# Mutating a nanobody against an Erysipelothrix protein

The target is an endonuclease/exonuclease/phosphatase family protein from Erysipelothrix, or possibly one domain of it: MLKVGTYNIRLLADDGVDSWKYRSQYLIESLEKDAYDVIGLQEVTPKQYHDLAQIPGYRLVGQAREVDGSGEASPILFNEQTLECLEDKTYWLSDTPDVPSKFENSACNRVATIATFRIKKSDVVFQFASCHIDHIVTDAQAKQIYVLTTLMDKNLPVIITGDFNLTPDAAPIQLLEAKYQSVAKDSKFGTFNDFDTQQDVMDMERIDYIFLDDSWTIHASDIVVAVNEKGRYNSDHFPVIGVISQT

The starting binder is a nanobody: QVQLQESGGGLVQPGGSLRLSCAASGRTSFRSTMGWFRQAPGKGREFVASIGVSDGKTDYTDSVKGRFTISRDNAKNTMYLQMNNLKPEDTATYYCARKLSRRFTSSVEKYRHWGQGTQVTVSS

The site consists mostly of loops, notably the target's stretch from Phe192 to Ile207. It is rich in aspartate and glutamate, interspersed with amide and hydrophobic side chains. The nanobody meets it mainly through its CDR1 and CDR3 loops. Residues are numbered sequentially along each chain, without an antibody numbering scheme.

All structures and effects described here are computed predictions, and binding has not been measured. Each variant is made from the parent, the best design up to that point.

## Arg102Thr

What happens when CDR3's Arg102 becomes threonine?

Predicted affinity decreases, and the parent stays. Arg102 forms a salt bridge with the target's Glu205, which a short, neutral threonine cannot reproduce. That loss is a plausible cause, although the variant cannot be placed reliably on the target.

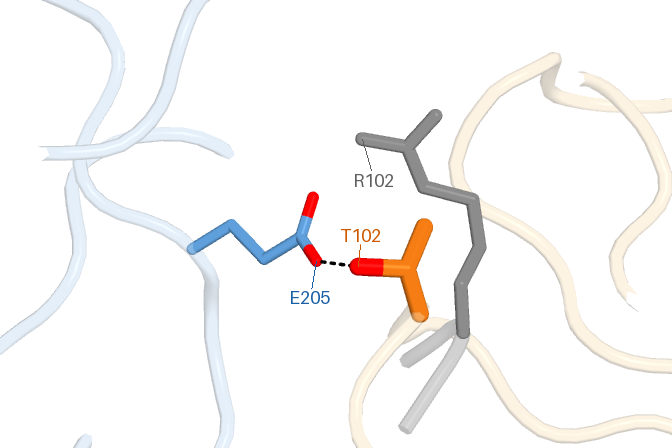
Arg102Thr beside target Glu205, with the old side chain in gray, the new one in orange and target residues in blue. Dashes in these pictures mark polar contacts in a single prediction; the text counts only contacts that most of the models share.

## Lys110Arg

How does exchanging lysine for arginine at CDR3 position 110 fare?

The variant is a far poorer predicted binder and is dropped. Lys110 rests against the target's Asp203, whereas the arginine variant has no dependable pose. Since the charge is unchanged, the larger guanidinium group may be the difficulty.

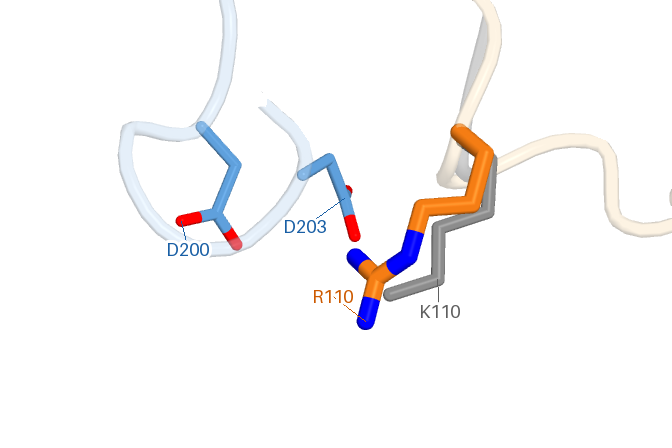
Lys110Arg laid onto the parent's pose, with target Asp200 and Asp203.

## Leu100Phe

What does phenylalanine do in place of CDR3's Leu100?

The calculation strongly disfavors it, so leucine remains. Leu100 nestles among the target's Phe192, Asn193, Asp194 and Gln199, and its backbone hydrogen-bonds to Gln199. The variant's contacts are uncertain, but a rigid aromatic ring may fit this space poorly.

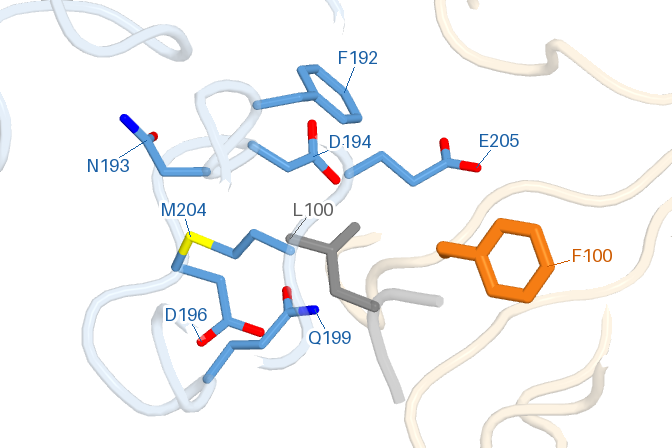
Leu100Phe among target residues including Phe192, Asn193, Asp194 and Gln199.

## Arg31Met

How does the design respond to methionine at CDR1 position 31?

Predicted affinity decreases sharply, and the mutation is discarded. Arg31 hydrogen-bonds to the side chain and backbone of the target's Asn165, forms a salt bridge with Glu205, and lies against Phe192, Glu205 and Ile207. No trustworthy pose emerges with methionine, which offers a flexible chain but lacks the charged tip needed for those polar bonds.

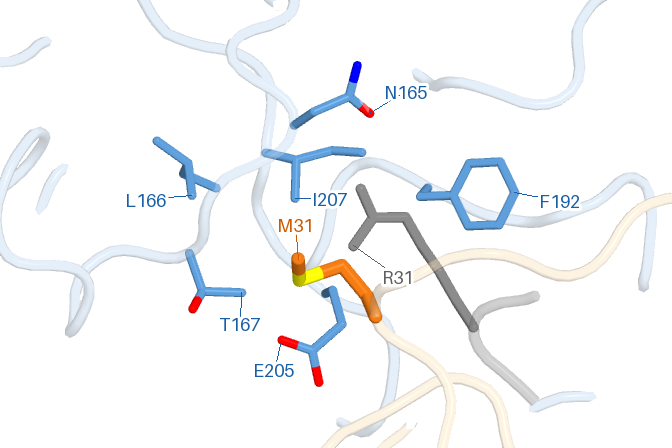
Arg31Met with nearby target residues, including Asn165, Phe192, Glu205 and Ile207.

## Arg98Glu

What follows from reversing the charge at CDR3 position 98?

The result is a much poorer predicted binder, leaving the parent unchanged. Arg98 forms salt bridges with the target's Asp194 and Asp196. Glutamate would probably be repelled by both, though the modelled complex is too uncertain to show this.

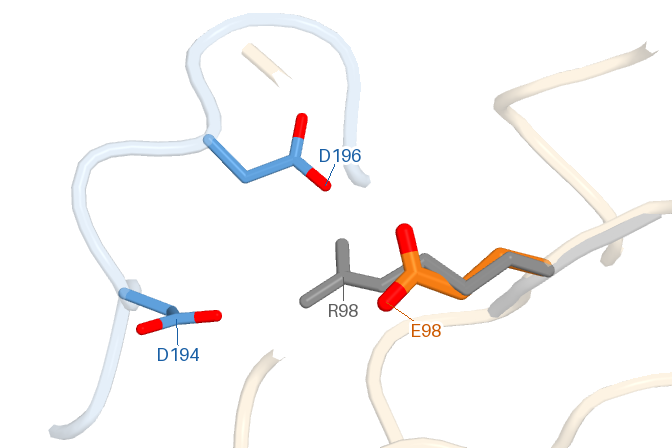
Arg98Glu superimposed on the parent's pose, with target Asp194 and Asp196.

## Arg112Lys

What is the effect of lysine in place of CDR3's Arg112?

Predicted affinity increases, and this variant becomes the parent. Arg112 touches the target's Gln198 and Asp200, with a hydrogen bond to the backbone of the first and a salt bridge to the second. Lysine gives up both bonds and lies against Gln198 and Gln199. Its slimmer end may suit this loop, but the contacts alone do not explain the gain.

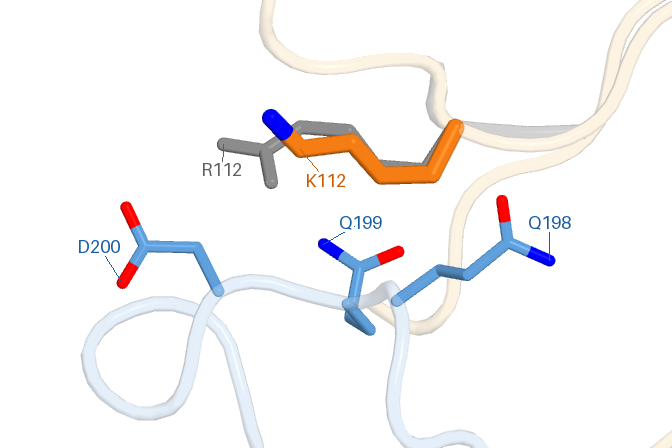
Arg112Lys beside target Gln198, Gln199 and Asp200.

## Arg31Tyr

How does tyrosine perform at CDR1 position 31?

It is disfavored by the calculation, and arginine stays. Tyrosine preserves the packing against the target's Phe192, Glu205 and Ile207 but loses the Asn165 hydrogen bonds and the Glu205 salt bridge. The binder's Arg102 also trades its salt bridge with Glu205 for a backbone hydrogen bond. Packing alone appears not to replace arginine's polar interactions.

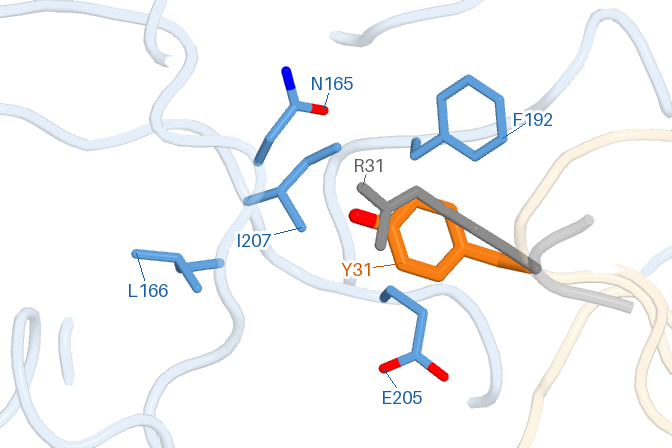
Arg31Tyr with target Asn165, Leu166, Phe192, Glu205 and Ile207.

## Arg31Leu

What about leucine at the same position?

This variant is a poorer predicted binder and is set aside. Leucine touches the same target residues as tyrosine, and Arg102 makes the same trade. The binder's Phe30 gains contact with target Asn165, and its Ser101 hydrogen-bonds to target Glu205, apparently without compensating. Methionine, tyrosine and leucine together suggest that position 31 needs a charged hydrogen-bond donor.

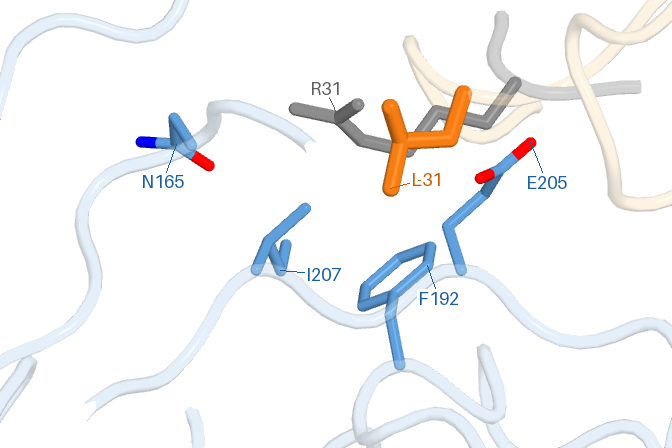
Arg31Leu with target Asn165, Phe192, Glu205 and Ile207.

## Lys110Ser

What happens when CDR3's Lys110 is shortened to serine?

Predicted affinity decreases, so lysine is retained. In the current parent, Lys110 forms salt bridges with the target's Asp200 and Asp203, while serine only grazes Gln199 and Asp203. The binder's Arg27 also loses its packing against target Phe195. Given the arginine result, both the charge and the shape of lysine seem to matter.

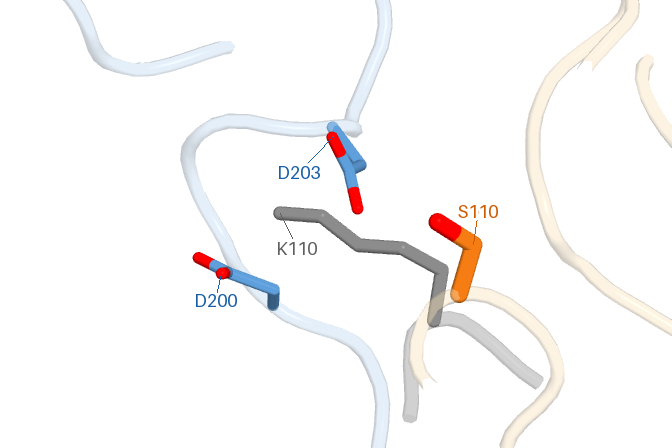
Lys110Ser near target Asp200 and Asp203.

## Lys99His

How does histidine compare with lysine at CDR3 position 99?

Predicted affinity is essentially unchanged, and the parent is kept. Lys99 only brushes the target's Gln199, whereas histidine hydrogen-bonds to it and rests against Asp203. Added contacts do not necessarily bring a net gain.

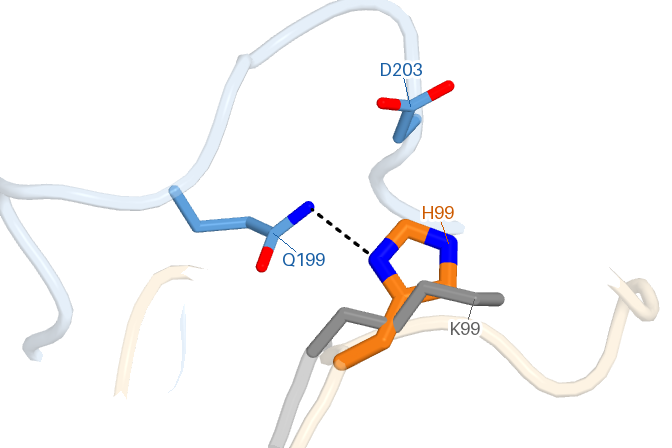
Lys99His near target Gln199 and Asp203.

## Arg103Lys

What comes of replacing CDR3's Arg103 with lysine?

The variant is a better predicted binder and takes over as parent, with Lys112 still in place. Arg103 makes only glancing contact with the target's Met202, and lysine has no consistent partner on the target. The contacts leave this improvement unexplained.

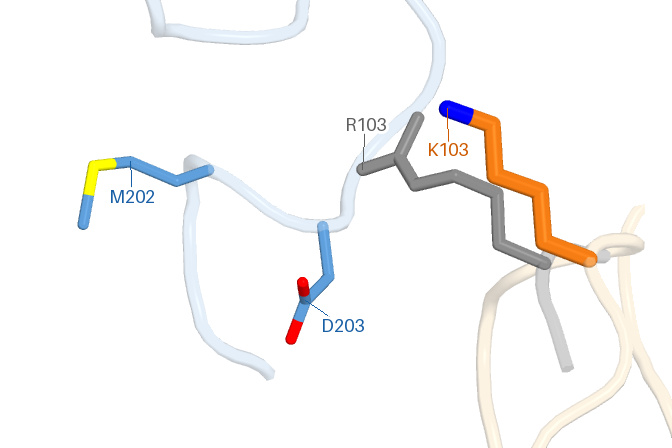
Arg103Lys with target Met202 and Asp203.

## Arg98Phe

How does phenylalanine fare at CDR3 position 98?

The calculation favors it, and it joins Lys103 and Lys112 in the parent. The salt bridges to the target's Asp194 and Asp196 disappear, and phenylalanine makes no lasting target contact, but the binder's Arg27 gains packing against Asp194. The ring may help arrange the binder's own loops. Because those bridges are dispensable here, the glutamate result more likely reflects the added negative charge than their loss.

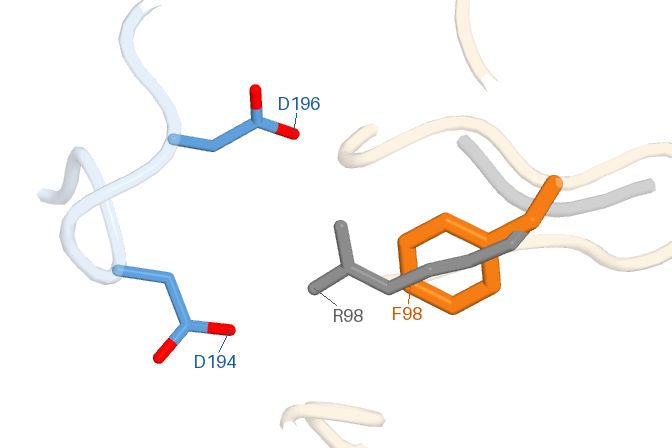
Arg98Phe with target Asp194 and Asp196.

## Lys112Tyr

What does tyrosine do at CDR3 position 112?

Predicted affinity decreases steeply, and lysine stays. Lys112 lies along the target's Gln198 and Gln199. Tyrosine leaves Gln198, sits against Gln199 and Asp200, and hydrogen-bonds to Asp203. With arginine also behind lysine, this position may prefer a slender side chain beside the glutamines to a broad one reaching Asp200.

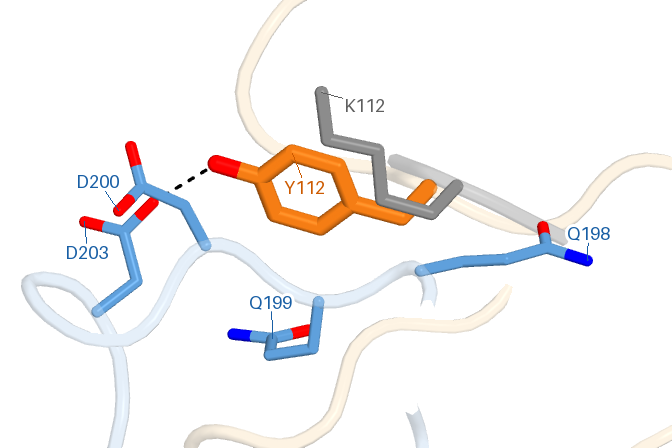
Lys112Tyr with target Gln198, Gln199, Asp200 and Asp203.

## Ser101Gly

What is the effect of glycine in place of CDR3's Ser101?

It yields a far poorer predicted binder and is not carried forward. Serine hardly reaches the target's Asp203, and glycine merely skims Asp203 and Glu205, while the binder's Arg102 gains a backbone hydrogen bond to Glu205. These changes do not account for the loss. Glycine may make the loop too flexible.

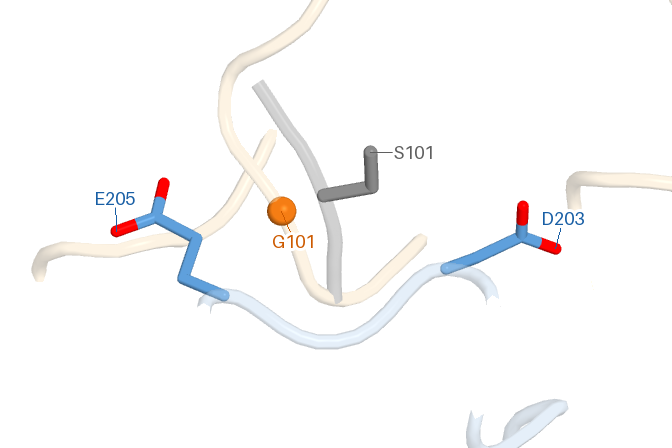
Ser101Gly near target Asp203 and Glu205.

## His113Asn

How does asparagine compare with histidine at CDR3 position 113?

It is heavily disfavored by the calculation, so histidine remains. His113 hydrogen-bonds to the target's Asp196 and lies against Asp196 and Gln198. Asparagine bonds to Gln199 instead, and the binder's Lys112 loses contact with Gln198. New contacts from the binder's Gln1, Leu100 and Ser101 to the target's Gln198, Met204 and Asp203, respectively, seem unable to replace that anchor.

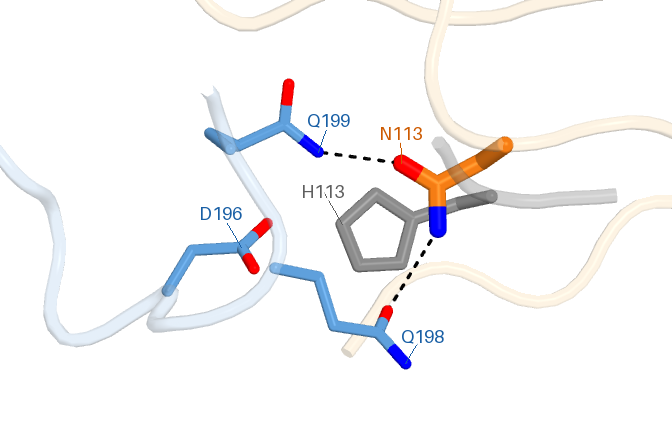
His113Asn beside target Asp196, Gln198 and Gln199.

## The resulting design

The best design carries Arg98Phe, Arg103Lys and Arg112Lys: QVQLQESGGGLVQPGGSLRLSCAASGRTSFRSTMGWFRQAPGKGREFVASIGVSDGKTDYTDSVKGRFTISRDNAKNTMYLQMNNLKPEDTATYYCAFKLSRKFTSSVEKYKHWGQGTQVTVSS

It is a far better predicted binder than the starting nanobody, and its interface is modelled with moderate confidence.

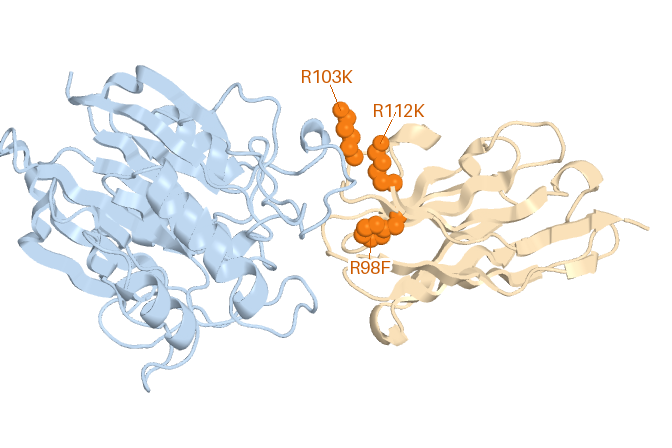
The whole final complex, with the target in pale blue, the binder in pale orange and the side chains that differ from the start as orange spheres.

## What this target wants from a binder

The predictions favor well-placed positive charges against this acidic site. In CDR1, Arg31 links the target's Asn165 and Glu205 and outperforms every neutral replacement tried. The binder's Arg27 pairs with target Asp15 and Asp194, and its Ser29 and Phe30 touch target Phe192 and His135, although no variant tests these positions.

In CDR3, the predictions favor leucine at 100 against the target's Phe192 loop, arginine at 102 for Glu205, lysine at 110 for Asp203, lysine at 112 along Gln198 and Gln199, and histidine at 113 for Asp196. They also prefer Phe98, Ser101 and Lys103 in the binder, despite little or no direct contact.

They disfavor negative charge at 98, glycine at 101, asparagine at 113, short neutral residues at 102 and 110, and bulkier side chains at 100, 110 and 112. Salt bridges need judging individually: predicted affinity decreases when those at 31 and 102 are removed, yet can increase without those at 98 and 112.